The target is a tetratricopeptide repeat protein from Cyanophyceae.

Target sequence: MKGKVLTGLGELSQLQNDYETAFSYHTQAIAILEKLGAKCDLAEAYYQLGLTYQETGELAQSQDDFNRAIKLWEQINAPKQMARVRESIKK

Starting nanobody, numbered sequentially along the chain: QVQLQESGGGLVQAGGSLRLSCAASGNISSLKAVGWYRQAPGKERELVASIYSGGVLNYADSVKGRFTISRDNAKNTVYLQMNSLKPEDTAVYYCAARRRGSPYYSGNPLDFYDYWGQGTQVTVSS

Predicted complex (target, then binder):
Amino acid sequence: MKGKVLTGLGELSQLQNDYETAFSYHTQAIAILEKLGAKCDLAEAYYQLGLTYQETGELAQSQDDFNRAIKLWEQINAPKQMARVRESIKK
Amino acid sequence: QVQLQESGGGLVQAGGSLRLSCAASGNISSLKAVGWYRQAPGKERELVASIYSGGVLNYADSVKGRFTISRDNAKNTVYLQMNSLKPEDTAVYYCAARRRGSPYYSGNPLDFYDYWGQGTQVTVSS
């Protein structure tokens, strides 16, 4: 519950170009979701963090977080979500 | 550790220009982000501009088109060029930096930064 809301706040902050706030929300979300073992929501949080790094031009960190999202969605057999990440990598 | 020292503040007439400098004691290229924040009396510290290690720039709407952030890696310095200054720009201006690999924290953007300078006063008279 709290972790998914924080991911949503990070997305909103990113749309407003408030990257500092976006980073903070996504990292808080990851901490909570990791503790809960919520693999699908955790993958989404890593994906969104990767997008934020992509927006700031920090491509190595972006790739690391995209890979973490892919691994998590792979574990739960979510090919549509994995495809979404691969589409973002092309940008 | 990184120490940040601001300079270039002062008193200027409305419509004037100032250039703020933020000199870093460490290698500025090892920093993930450097930002300028400002705080007017009785107000919260607010973002003015930031530059990320990937080269992306971000500006507050209130300064867009008037202020420019830039980085000189050879001089280990980040600049804020402030043009067309208004009385509303009067504040203490702070330089802040985030190191690579810094731990995560709350949703407060001020907690994003690991190092803060002591601030430099900018006063814009009408």

All structures and binding effects described here are computed predictions, and none has been measured.

The first trial is P103R, in the nanobody's CDR3. The starting design cannot be placed reliably on the target, so Pro103 has no contacts to assign. The mutant is superior by the score and becomes the current lead. Arg103 forms a salt bridge with target Asp65, which probably anchors the loop well enough to offset the nearby positive charge of target Arg68.

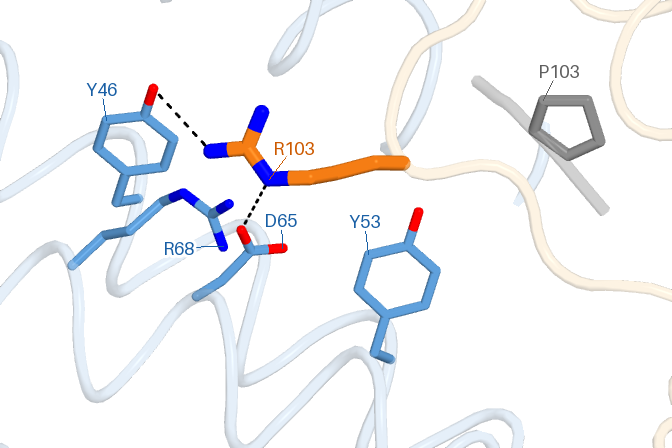
P103R near target Asp65 and Arg68, with the old binder laid onto the new pose, the old side chain gray, the new one orange and target residues blue. In every panel, a dashed line is a polar contact in that particular model; the text follows the consensus of the predictions, so the two can differ.

G101P changes a CDR3 glycine that only grazes target Gln61. The score is essentially unchanged, and the current lead stays. Pro101 rests against target Glu58 and Gln61, and binder Pro109 now meets target Thr21, but the added contacts bring no evident benefit.

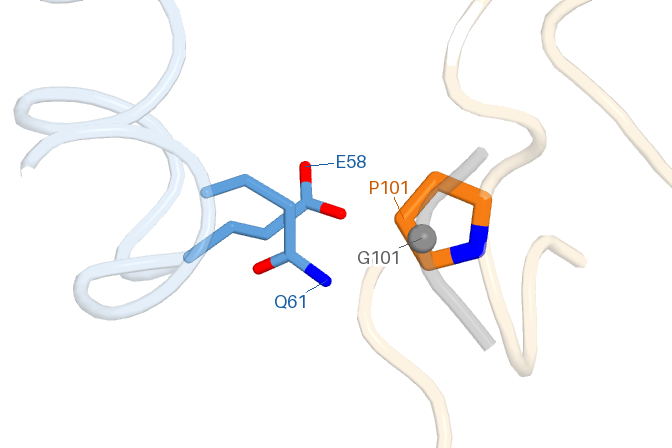
G101P beside target Glu58 and Gln61.

R98P replaces a CDR3 arginine that lies against target Glu58 and forms a salt bridge with it. This variant is inferior by the score and is dropped. The complex no longer has a dependable model, perhaps because proline both removes a long side chain and constrains the backbone at the base of the loop.

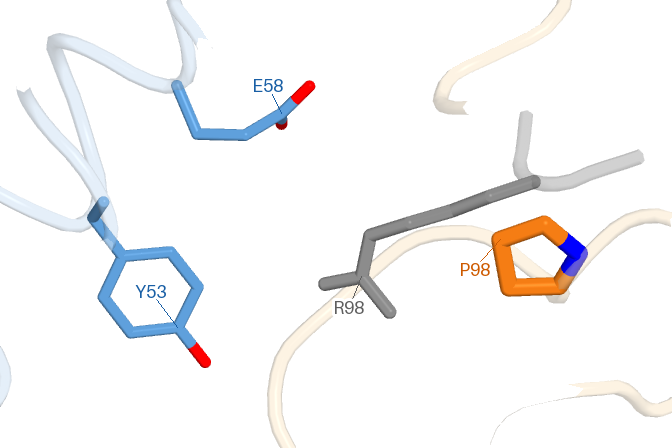
R98P with target Tyr53 and Glu58.

In CDR2, Y52A changes a tyrosine that packs against target Tyr19, Glu20 and Thr56 and hydrogen-bonds to Glu20. By the score it is far inferior. The nanobody's placement becomes uncertain, likely because a methyl group cannot fill the space that the ring occupies between those residues.

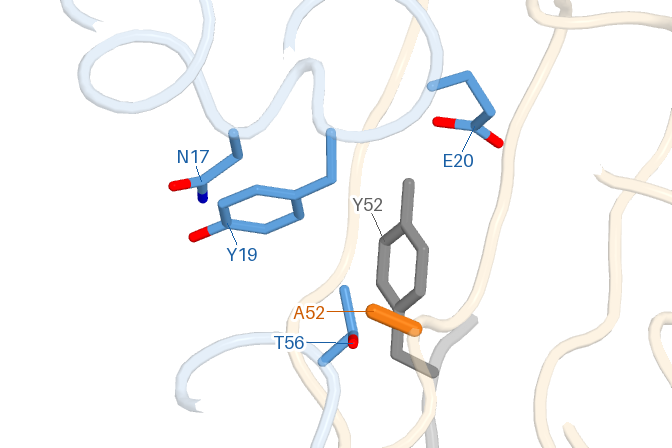
Y52A laid onto the earlier design's pose, with target Tyr19, Glu20 and Thr56.

The next trial, F112S, concerns a CDR3 phenylalanine in contact with target Glu20 and Phe23. The result is inferior to the current lead. No reliable binding mode emerges, which suggests that a small polar side chain cannot replace the ring against target Phe23.

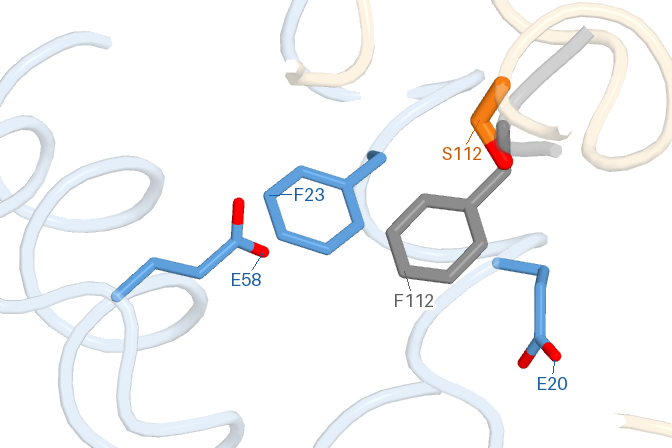
F112S laid onto the earlier design's pose, with target Glu20 and Phe23.

G101Q returns to the binder glycine that brushes target Gln61. It scores about level with the current lead and is not kept. Gln101 makes a backbone hydrogen bond with target Gln61, and the backbones of binder Gly54 and target Thr56 pair up. These bonds may simply repay the cost of displacing water.

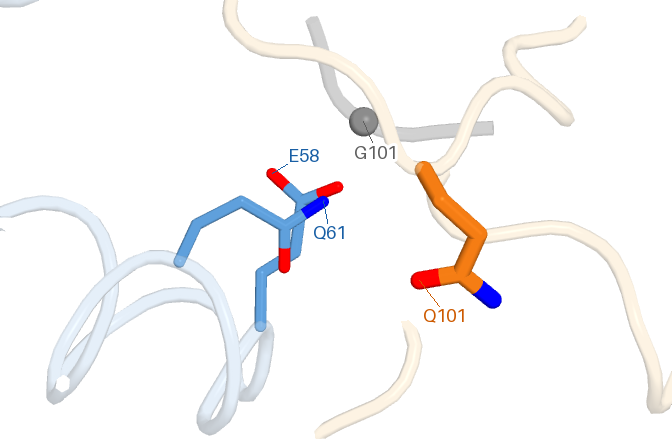
G101Q beside target Glu58 and Gln61.

G101A adds just a methyl group to that glycine, at the edge of target Gln61. Again the score hardly moves, so glycine stays. Ala101 has no persistent target contact. With proline, glutamine and alanine all tolerated, the side chain here seems to matter little.

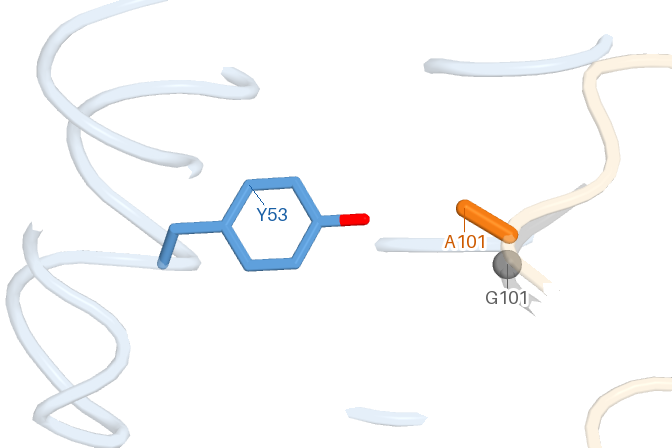
G101A near target Tyr53, with the old binder laid onto the new pose.

R98K substitutes lysine for the binder arginine paired with target Glu58. The mutation proves inferior by the score. The model cannot settle on an orientation, so positive charge alone apparently does not reproduce what arginine provides.

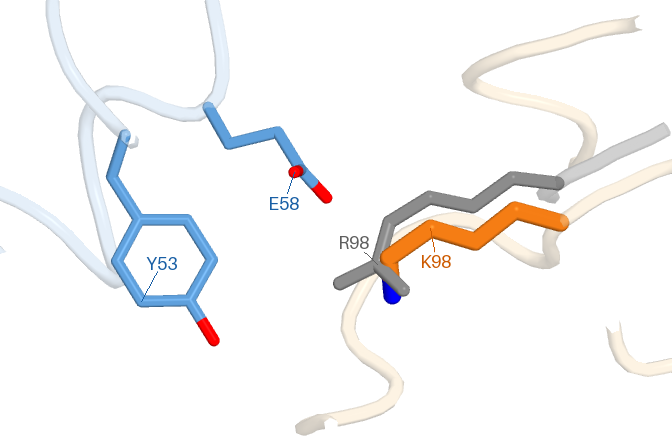
R98K with target Tyr53 and Glu58.

R98M puts a long, neutral side chain in place of the same partner of target Glu58. The two designs are roughly tied, and the current lead keeps Arg98. Met98 packs against target Glu20, while binder Phe112 loses that contact. In CDR2, Ser53 gains a hydrogen bond to target Glu58, Gly54 pairs with the backbone of target Thr56, and Val56 touches target Glu55. The salt bridge thus looks dispensable, possibly because CDR2 compensates, though the contacts do not explain why lysine fares worse.

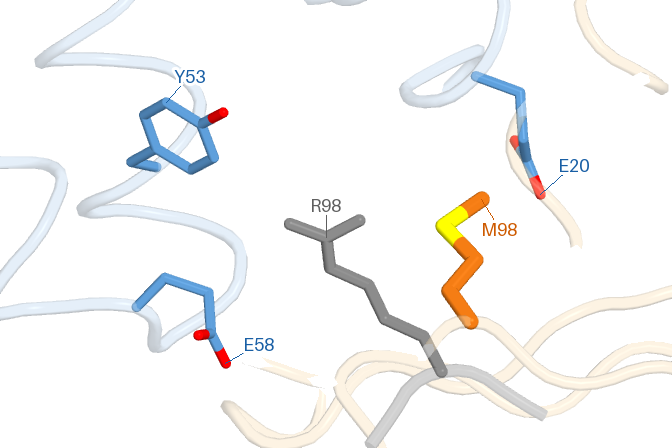
R98M with target Glu20, Tyr53 and Glu58.

Y52F removes the hydroxyl from the CDR2 tyrosine that sits among target Tyr19, Glu20 and Thr56 and hydrogen-bonds to Glu20. It is far superior by the score, making P103R+Y52F the current lead. Phe52 keeps the packing without the hydrogen bond. Binder Gly54 gains a backbone hydrogen bond with target Thr56, and binder Val56 settles against target Glu55 and Thr56, although binder Asn58 loses its bond to the backbone of target Asn17. Given the alanine result, the ring seems to be what counts, and shedding the hydroxyl may let CDR2 seat more closely.

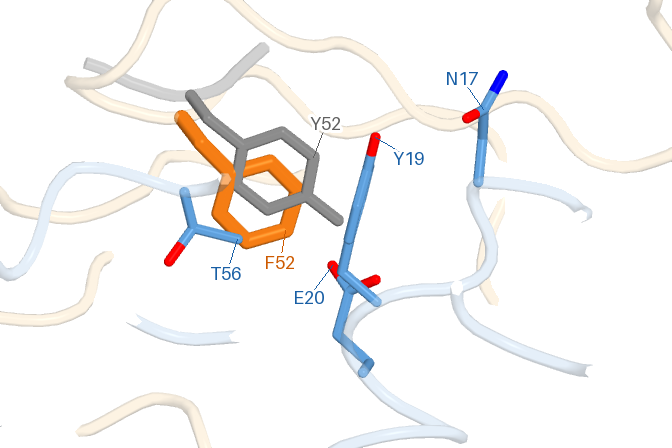
Y52F among target Asn17, Tyr19, Glu20 and Thr56.

F112R introduces a positive charge where the binder's ring meets target Glu20 and Phe23. Against the current lead, it is far inferior. No trustworthy complex is predicted, so any attraction to target Glu20 presumably fails to make up for the lost aromatic packing.

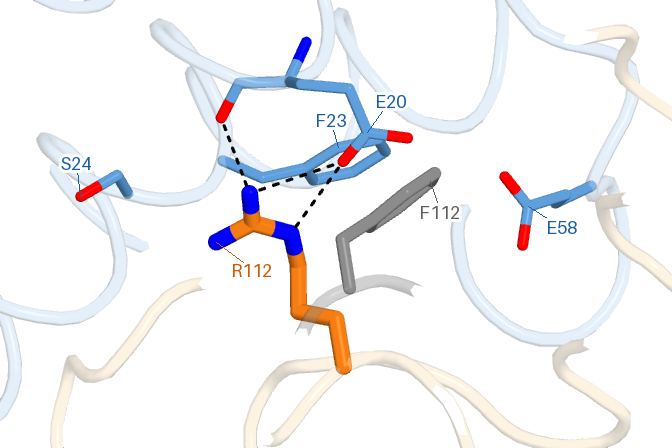
F112R with target Glu20, Phe23 and Ser24.

S106R enlarges a CDR3 serine that makes only glancing contact with target Thr27. This too is far inferior by the score. Arg106 still only skims that threonine, while binder Asn58 trades its hydrogen bond to target Asp18 for one to the backbone of target Asn17. These small shifts do not explain so large a drop.

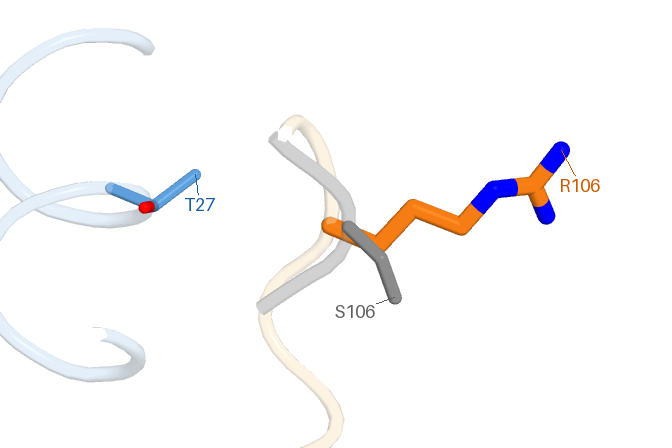
S106R beside target Thr27.

Y104A shortens the CDR3 tyrosine that leans on target Phe23. The variant comes out far inferior. Ala104 no longer reaches that ring and scarcely meets target Thr27, pointing to lost aromatic packing as the likely cause.

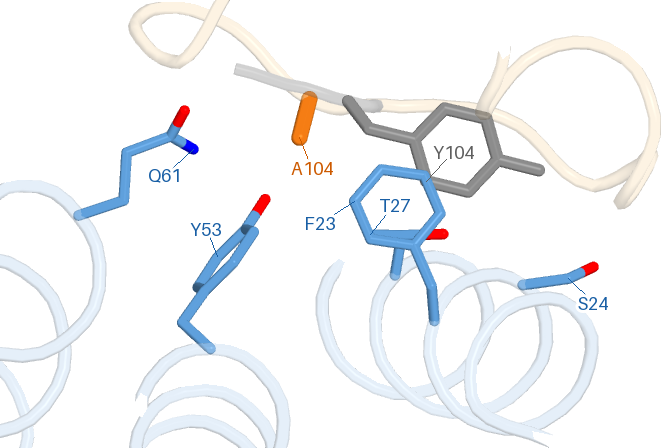
Y104A with target Phe23, Ser24 and Thr27.

Y113F removes the hydroxyl from a CDR3 tyrosine that both packs against target Glu20 and hydrogen-bonds to it. By the score, it is far inferior. Phe113 retains only the packing, and binder Val56 comes away from target Glu55 and Thr56. This hydroxyl appears to be an important partner for the carboxylate, unlike the one at binder position 52: the same substitution beside the same target residue can have opposite effects.

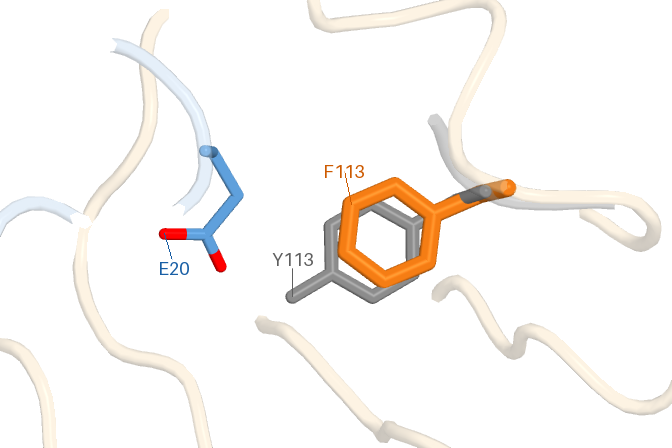
Y113F beside target Glu20.

Y104L places an aliphatic side chain where binder Tyr104 contacts target Phe23. It is far inferior to the current lead. Leu104 makes a backbone hydrogen bond with target Thr27 but misses Phe23. Binder Leu57 gains a backbone hydrogen bond with target Asn17, while binder Leu47, Gly54 and Val56 lose contacts with target Glu20, Thr56 and Glu55, respectively. Since neither alanine nor leucine serves, the position probably needs the reach and flat shape of a ring.

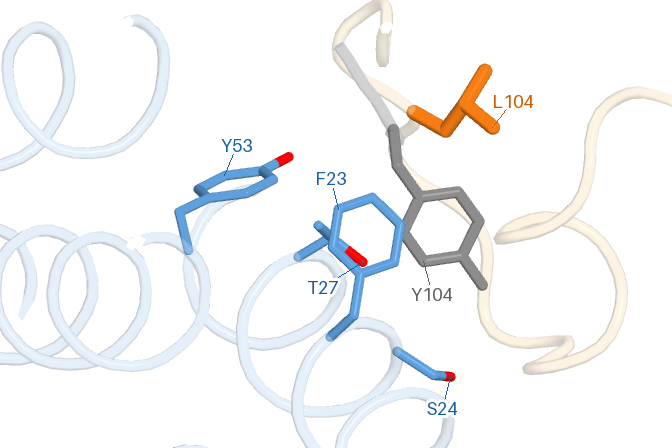
L replaces Y in Y104L, shown with target Phe23, Ser24 and Thr27.

G107R adds a side chain to a CDR3 glycine whose backbone hydrogen-bonds to target Ser24. The outcome is far inferior by the score. The nanobody has no well-defined position, possibly because arginine crowds the target helix or disfavors a turn that glycine allows.

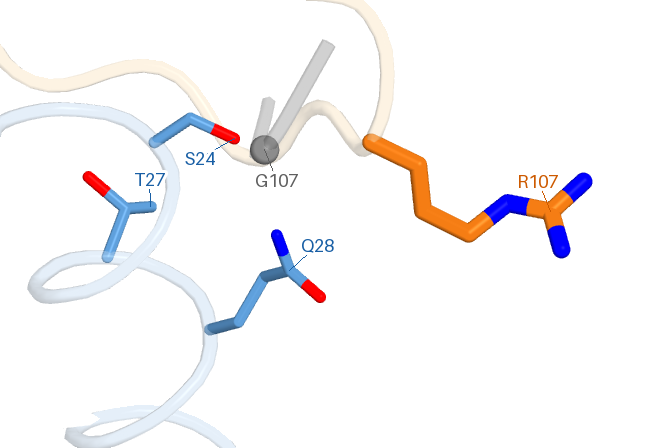
G107R laid onto the earlier design's pose, with target Ser24, Thr27 and Gln28.

F112Q sets a neutral amide in place of the binder ring lying against target Glu20 and Phe23. It ranks as far inferior. As with serine and arginine, the modelled arrangement is unreliable, consistent with a need for a large nonpolar surface here.

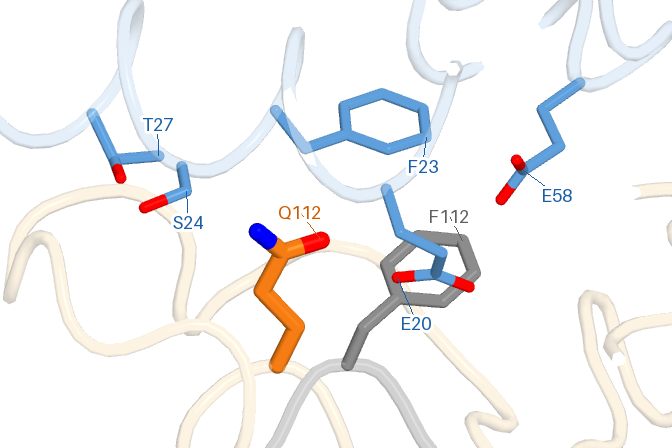
F112Q with target Glu20, Phe23 and Ser24.

In CDR1, K32F replaces a lysine that rests against target Glu58. The mutation is superior by the score and joins the current lead. Phe32 keeps that contact and also reaches target Phe23 and Thr56. Binder Ser53 gains a hydrogen bond to the backbone of target Gly57, and the backbone of binder Gly101 bonds to target Glu58, while binder Arg98 loses both its packing and its salt bridge there. The benefit likely comes from extending the aromatic cluster around target Phe23.

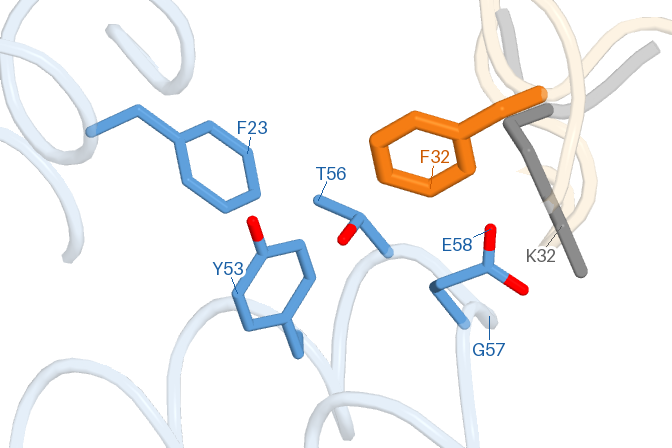
K32F with target Phe23, Thr56, Gly57 and Glu58.

The best design overall is K32F+Y52F+P103R. It is far superior to the starting nanobody by the score, and its interface is predicted with confidence.

Final sequence: QVQLQESGGGLVQAGGSLRLSCAASGNISSLFAVGWYRQAPGKERELVASIFSGGVLNYADSVKGRFTISRDNAKNTVYLQMNSLKPEDTAVYYCAARRRGSRYYSGNPLDFYDYWGQGTQVTVSS

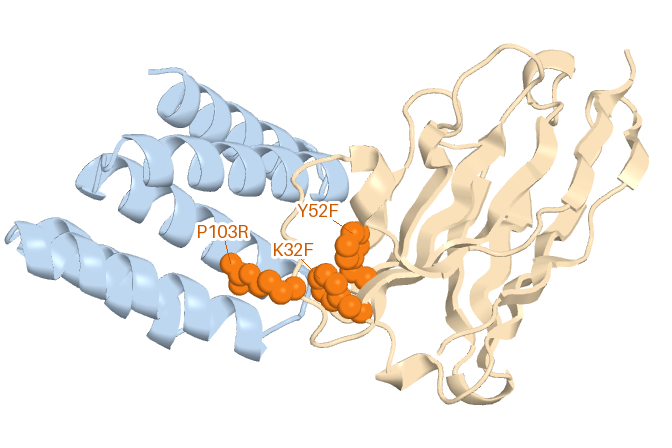
The whole final complex, with the target pale blue, the binder pale orange and the side chains that differ from the start as orange spheres.

The predictions favor a binder that presents aromatic rings to the patch formed by target Tyr19, Glu20, Phe23 and Thr56. Binder Phe32, Tyr104 and Phe112 gather around target Phe23, while binder position 52 does best with phenylalanine. Target Glu20 also takes hydrogen bonds from binder Ser50, Asn58 and Tyr113; only the last is tested by mutation, and its hydroxyl appears worth keeping. Arginine is favored at binder position 103, opposite target Asp65, and glycine at 107, against target Ser24 and Gln28. In the final model, binder Ser53 and Gly54 also hold the target backbone around Thr56, and binder Arg100 pairs with target Glu58, though their contributions are untested.

The predictions disfavor removing the rings at binder positions 52, 104 and 112, placing arginine at 106 or 107, and using proline or lysine at 98, where arginine and methionine do about equally well. Binder position 101 tolerates each substitution tried but gains from none. Above all, the modelled interface rewards aromatic packing around target Phe23, with charges and hydroxyls placed only where the local geometry suits them.